Substitutions in a nanobody against a DUF1033 domain-containing protein from Planococcaceae

Target sequence: MYEVIYMKADYEPWWMFEDWEEMIRSRQSFHTIEEARSYLEQMLGDFRNQYEHEEMRKNCFYAFWTKTETVYCDGCDDDQQIYHGVILMKDGKPHRIFEQ

Starting nanobody, numbered sequentially along the chain: EVQLVESGGRLVRTGGSLRLSCAASGRTSSISIIGWFRQAPGKEREVVAAINYRHGATWHADFVKGRFTISRDNAKNTVYLQMNSLKPEDTAVYYCAARHNGPSGGGRFKYWGQGTQVTVSS

Here is the predicted structure of the unmutated complex.
């Protein structure tokens, strides 16, 4: 089973800190990699139109952000950058877009 | 503007335990992530464990899961790496590093300690 995960957090998706599943905003499941790739490509295209910056790692993690989208940290002397993270998953593990 | 000082590295036998400390000082409220990295001779530096400094959530690399634990003492601005079941392949210089927070996005680990040597003998 393939999944495309969207998460919103004050860290990029490739860290997968132990609380990362709490940051998930949407999850879409697919039976085939082709369906998952099609959905992923659409979402990436939409996010590229919406956010100023993008970084990809390991061909399975994507982070999008705009510098002005931040969250205030009461215990900090500064704002934290908000990241819109996208992860391609197979059977609960990160999965590279070009693999079966 | 952040200073990091590692301590605790020494020679230990295979199967032994060791705790490393990373004391942070200066403008510590600006830190978003602290990580432990290691570099063995002739190898690239690799991340071992990390802690989200704001929330306290942790991450550990697969090659140390079940053996190493990162933790933080909030009152002392100190991050620890508890290392158990040590193997000769864990021999390396261990560094702590901090990533700055703020609206810059995609920040790199900007602040680095001097490193502390861990040697695991057979």

All structures and outcomes described here were predicted by computation, and none was measured in an experiment.

Step 1. The starting nanobody received T58M in CDR2 and N101Y in CDR3, and its predicted affinity stayed about the same. M58 kept the backbone hydrogen bonds to target E18 but exchanged threonine's side-chain hydrogen bond for packing. The larger Y101 reached target C76, D78 and D79 in addition to Q80, which asparagine had already touched. Covering more surface brought no net benefit, and the starting design remained the running best.

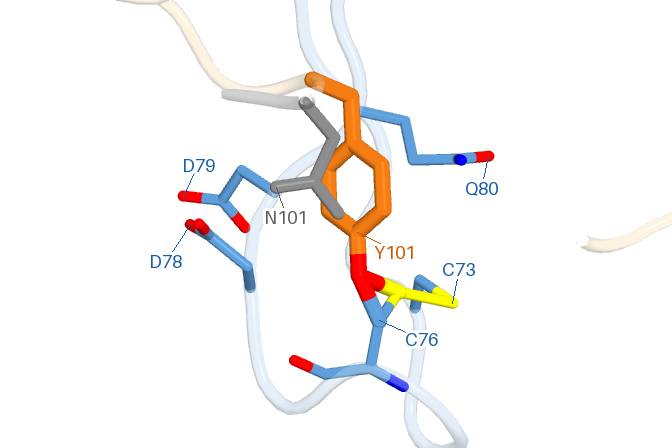
Binder substitution N101Y is shown near target C76, D78, D79 and Q80, with the old side chain gray, the new one orange and target residues blue. These views use one predicted model apiece and draw its polar contacts as dashes; the text follows the consensus of the predictions, so the two can differ.

Step 2. The single CDR2 substitution T58A scored above the starting design and became the running best. Alanine gave up the side-chain hydrogen bond to target E18 while preserving those involving the backbone. Elsewhere, binder S29 lost its packing against target C76, binder A50 its contact with target F17, and binder H55 its hydrogen bond to target D10. These losses did not explain the improvement, although they suggested that the threonine hydroxyl was dispensable.

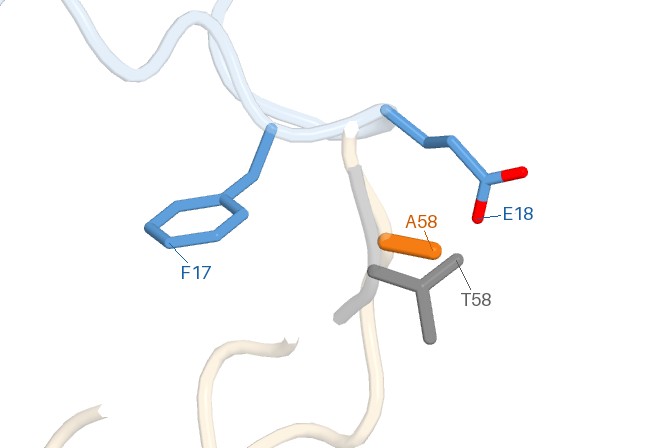
Binder substitution T58A is shown beside target F17 and E18.

Step 3. With R99Q in CDR3, predicted affinity was lower than for the running best. Arginine had formed a salt bridge with target E12, whereas the shorter, neutral glutamine only grazed E12 and W15. Binder H55 regained its hydrogen bond to target D10 and binder N101 gained one to the backbone of target D79, but binder W59 lost its bond to the backbone of target W15. The new polar contacts apparently could not replace the charge pair, and R99 was retained.

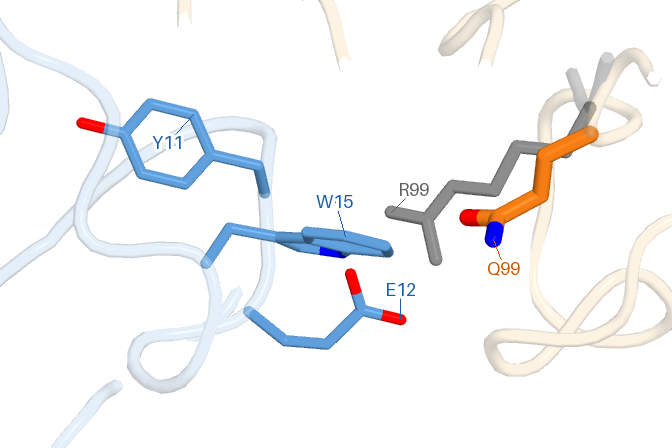
Binder substitution R99Q is shown with target Y11, E12 and W15.

Step 4. R99A and F109L, both in CDR3, together scored below the running best and were dropped. A99 made no lasting contact with the target, so the salt bridge to E12 disappeared, while L109 still rested against target W15 as phenylalanine had. Binder P103 gained contact with target K67, and binder W59 again lost its hydrogen bond to the W15 backbone. The resemblance to step 3 made the missing arginine the likelier cause, though this pair did not separate the two effects.

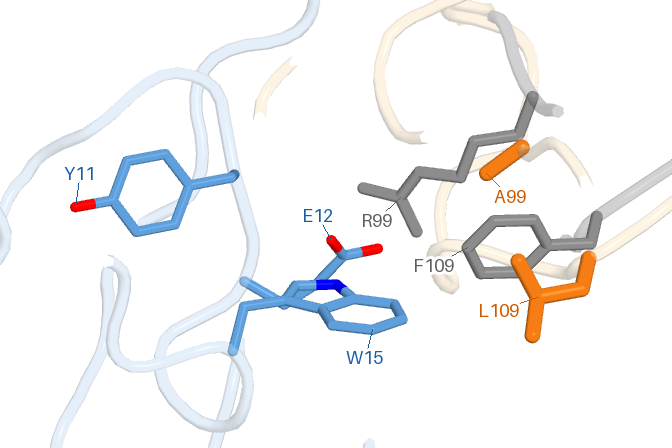
Binder substitutions R99A and F109L are shown with target Y11, E12 and W15.

Step 5. Combining W59L in CDR2 with F109L in CDR3 left predicted affinity essentially unchanged. L59 still lay against target W15 and F17, although it lacked the indole NH with which tryptophan had bonded to the W15 backbone. L109 likewise maintained contact with W15. This aromatic patch of the target seemed to accept an aliphatic partner at these positions, provided that hydrophobic contact was preserved. Neither substitution was carried forward.

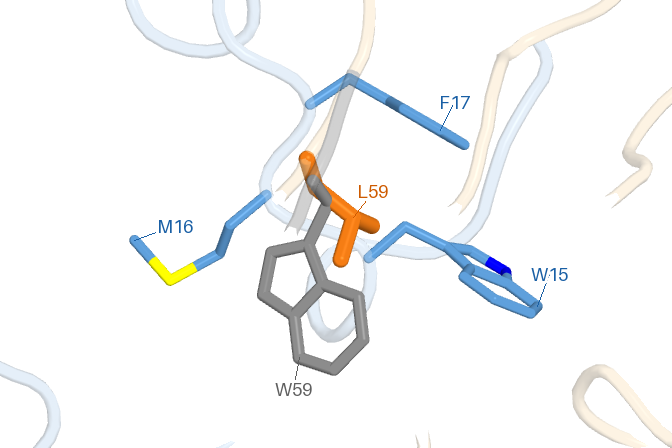
Binder substitution W59L is shown next to target W15, M16 and F17.

Step 6. A variant with S30A in CDR1 and P103A in CDR3 scored about level with the running best. S30 had only brushed target C76, and P103 had leaned against target D79. Neither alanine held a consistent contact, which suggested that these particular interactions had contributed little. The running best stayed as it was.

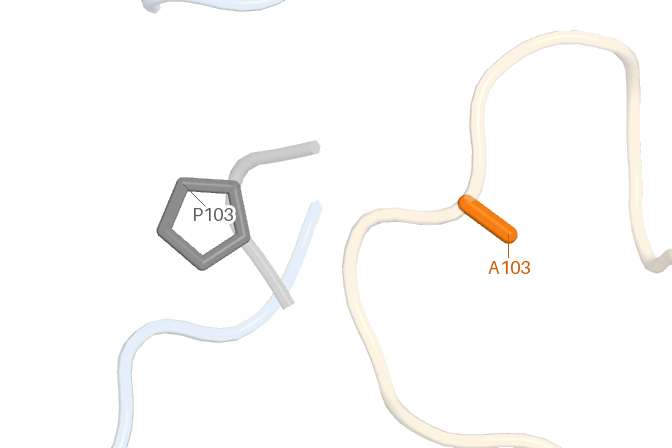
Binder substitution P103A is shown with the old binder laid onto the new pose and no target residue close enough to be drawn.

Step 7. The neighbouring CDR2 substitutions R54Y and H55Y gave lower predicted affinity. In the running best, R54 lay against target C73 and Q80, whereas Y54 met C73 and G75. Position 55 merely exchanged a glancing contact with target D19 for one with D10. Removing positive charge near an acidic surface may have been costly, or adjacent bulky rings may have fitted poorly. Neither substitution could be blamed alone, and both were discarded.

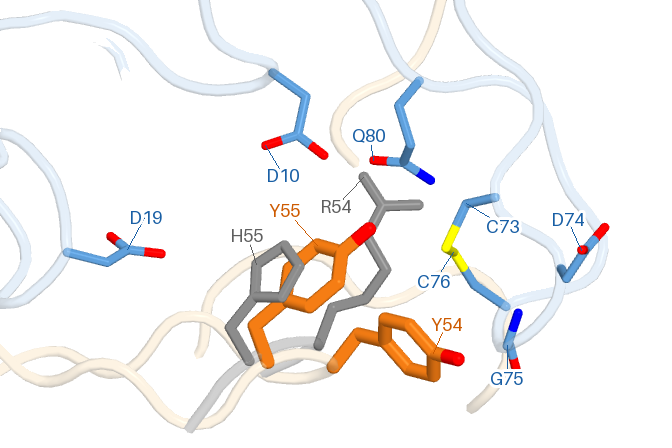
Binder substitutions R54Y and H55Y are shown among target residues including D10, D19, C73, G75 and Q80.

Step 8. S29F in CDR1 was paired with N52R in CDR2, and predicted affinity was higher. N52 had contacted only target F17. Arginine kept that contact, packed against Y11 and D19, and formed salt bridges with D10 and D19, its long, positively tipped side chain suiting a site where aromatic rings adjoin carboxylates. F29 settled against target C76, whereas serine had only skimmed G75 and C76. Binder A50 also recovered contact with target F17, and binder R54 reached target G75. The salt bridges offered a plausible explanation, but neither substitution was tested alone. Both entered the running best.

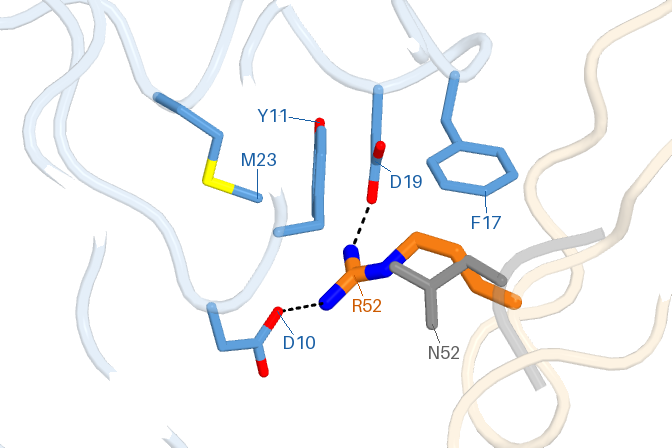
Binder substitution N52R is shown with target D10, Y11, F17, D19 and M23.

Step 9. A57S in CDR2 made no appreciable difference to predicted affinity. Both alanine and serine sat against target D19. A hydroxyl can donate a hydrogen bond to a carboxylate, but only with suitable geometry, and no such bond appeared here. Alanine was kept.

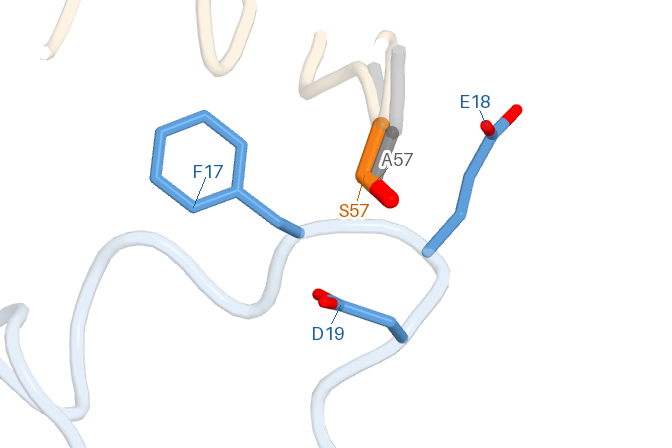
Binder substitution A57S is shown beside target F17, E18 and D19.

Step 10. The CDR1 substitution S32H scored on a par with the running best. Serine had made a hydrogen bond to target Q80, while histidine instead bonded to the backbone of target D10 and rested against that residue. One polar interaction had apparently been traded for another of similar value, and S32 stayed in place.

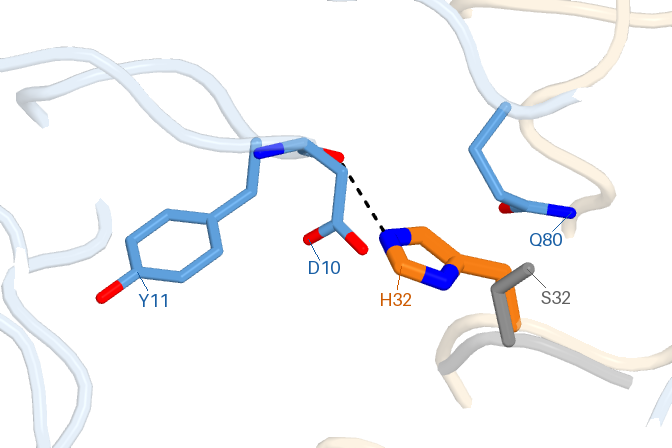
Binder substitution S32H is shown with target D10, Y11 and Q80.

Step 11. After A50Q in CDR2, predicted affinity was far lower. Glutamine touched the same target residues as alanine, W15 and F17, but binder F109 lost its contact with W15. A methyl group probably fitted closely against these rings, whereas a longer side chain with a polar amide may have crowded them and disturbed the surrounding packing. Having the same neighbours thus did not guarantee an equally good fit. A50 was retained.

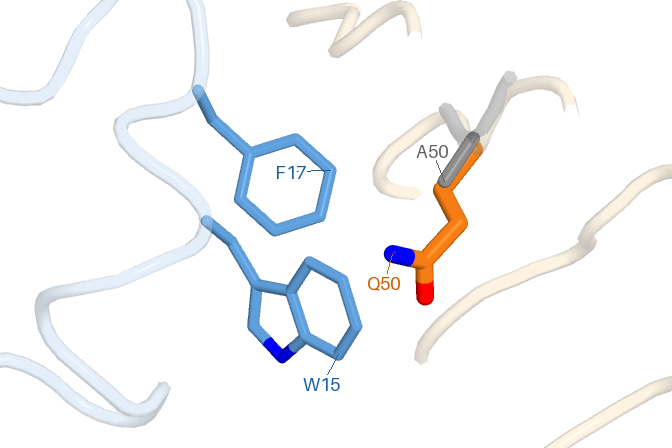
Binder substitution A50Q is shown against target W15 and F17.

Step 12. S30I in CDR1 and the reversion A58T in CDR2 together scored about the same as the running best. I30, like serine, made only faint contact with target C76, and T58 restored the side-chain hydrogen bond to target E18. Elsewhere, binder H100 gained a hydrogen bond and packing with target D78. Since threonine had been less favorable than alanine in step 2, opposing effects could have cancelled, but this remained untested. The pair was not adopted.

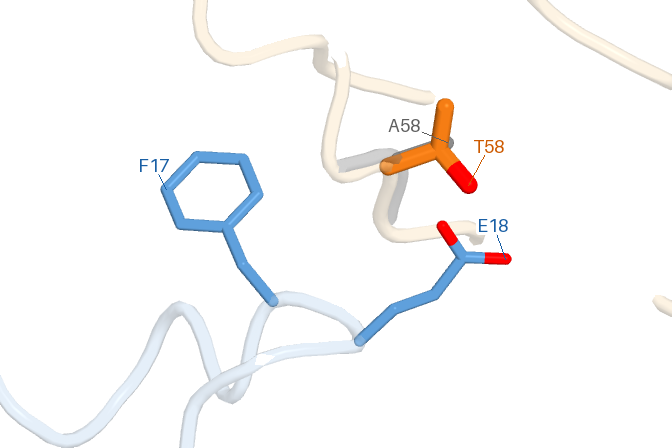
Binder substitution A58T is shown beside target F17 and E18.

Step 13. Predicted affinity held steady with R54H in CDR2 and G106N in CDR3. Histidine lay against target G75 and C76 just as arginine had, and position 106 had no persistent target contact before or after. At least with R52 present, position 54 did not seem to require arginine, which cautioned against reading step 7 purely as a loss of charge. The running best was unchanged.

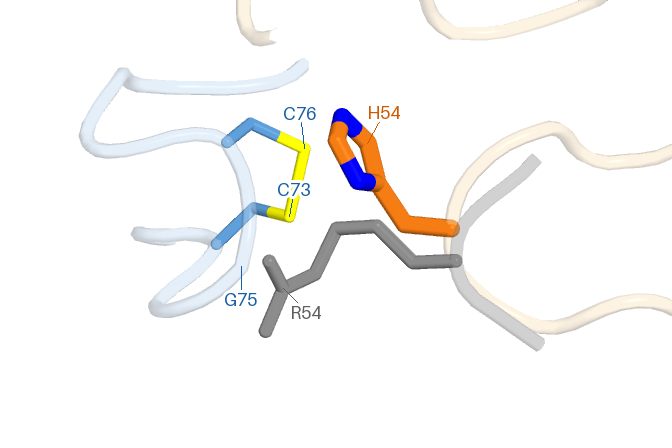
Binder substitution R54H is shown with target C73, G75 and C76.

Step 14. The combination of A58E in CDR2 and R99V in CDR3 scored far below the running best. E58 preserved the backbone-to-backbone hydrogen bond with target E18 but brought its own negative charge close to that glutamate. V99 lost the salt bridge to target E12 and found no stable replacement. Binder R52 also lost packing against target D19, while binder N101 gained contact with target C76. Repulsion at one site probably compounded the loss of attraction at the other, and neither substitution was kept.

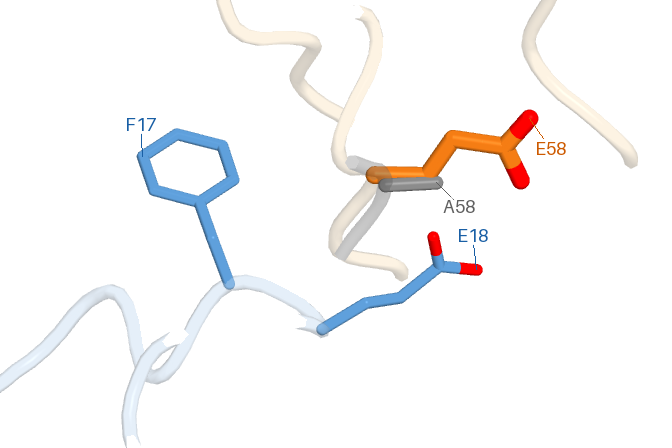
Binder substitution A58E is shown beside target F17 and E18.

Step 15. S30I in CDR1, this time with G102S in CDR3, gave higher predicted affinity, and both joined the running best. The direct contacts explained little: I30 still only grazed target C76, and S102 lightly touched target D78, D79, Q80 and Q81, where glycine had brushed Q81 alone. Binder H100 gained a hydrogen bond and packing with target D78, but it had also done so in step 12 without a net improvement. Serine is less flexible than glycine and may have steadied the loop, although its effect was not isolated.

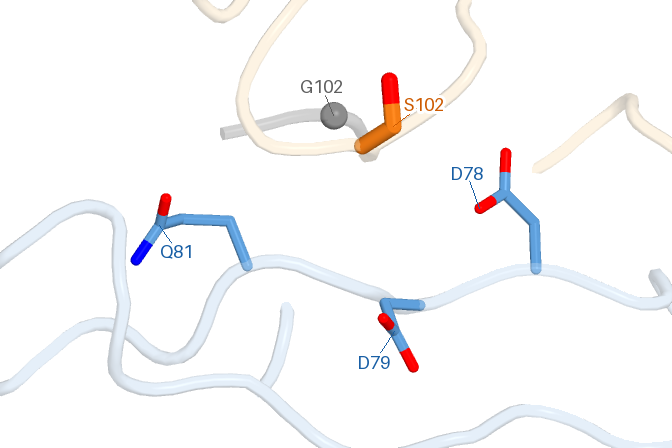
Binder substitution G102S is shown near target D78, D79 and Q81.

Step 16. A57S in CDR2 was repeated on the new running best, and the two designs scored alike. Serine again lay against target D19 as alanine did, without adding a hydrogen bond. Either small side chain appeared acceptable here, and alanine remained.

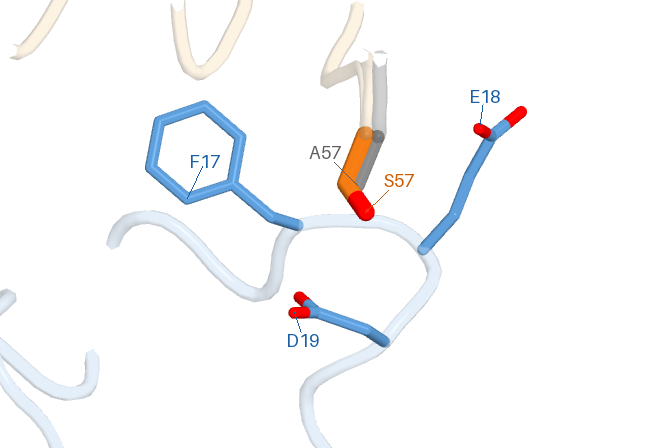
Binder substitution A57S is shown with target F17, E18 and D19.

The best design overall came from step 15 and carried S29F, S30I, N52R, T58A and G102S. It scored far above the starting nanobody, and its interface was predicted with confidence.

Final sequence: EVQLVESGGRLVRTGGSLRLSCAASGRTFIISIIGWFRQAPGKEREVVAAIRYRHGAAWHADFVKGRFTISRDNAKNTVYLQMNSLKPEDTAVYYCAARHNSPSGGGRFKYWGQGTQVTVSS

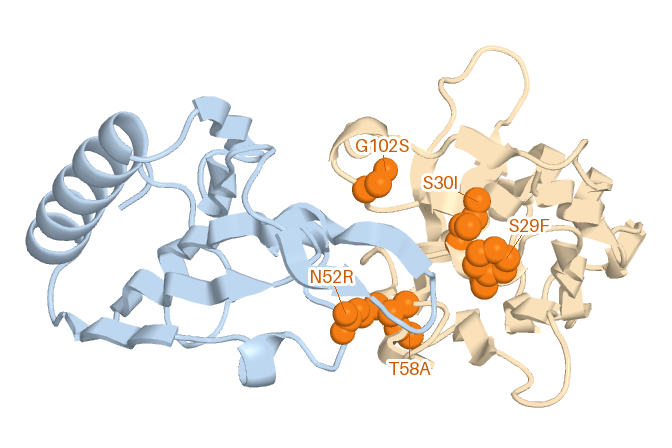
The whole final complex is shown with the target pale blue, the binder pale orange and the side chains that differ from the start as orange spheres.

The predictions favored a binder that covered target W15 and F17 with hydrophobic side chains and met the nearby acidic residues with positive charge. Binder I33, framework V47, A50, W59 and F109 supplied the hydrophobic surface. Small alanine was strongly preferred to glutamine at position 50, whereas leucines were tolerated together at 59 and 109. Arginine was favored at 99, facing target E12, and every variant that replaced it had lower predicted affinity. Arginine at 52 bridged to target D10 and D19 and was favored jointly with F29, which lay against target C76.

Around this core, binder position 58 held target E18 through backbone hydrogen bonds, for which alanine sufficed. Binder S32, H100 and N101 added hydrogen bonds to target Q80, D78 and the backbones of D10 and Q81, respectively, and I30 with S102 was favored as a pair. The predictions argued against removing R99, placing a larger polar residue at 50, installing tyrosines at both 54 and 55 and, less certainly, putting a negative charge at 58 beside target E18.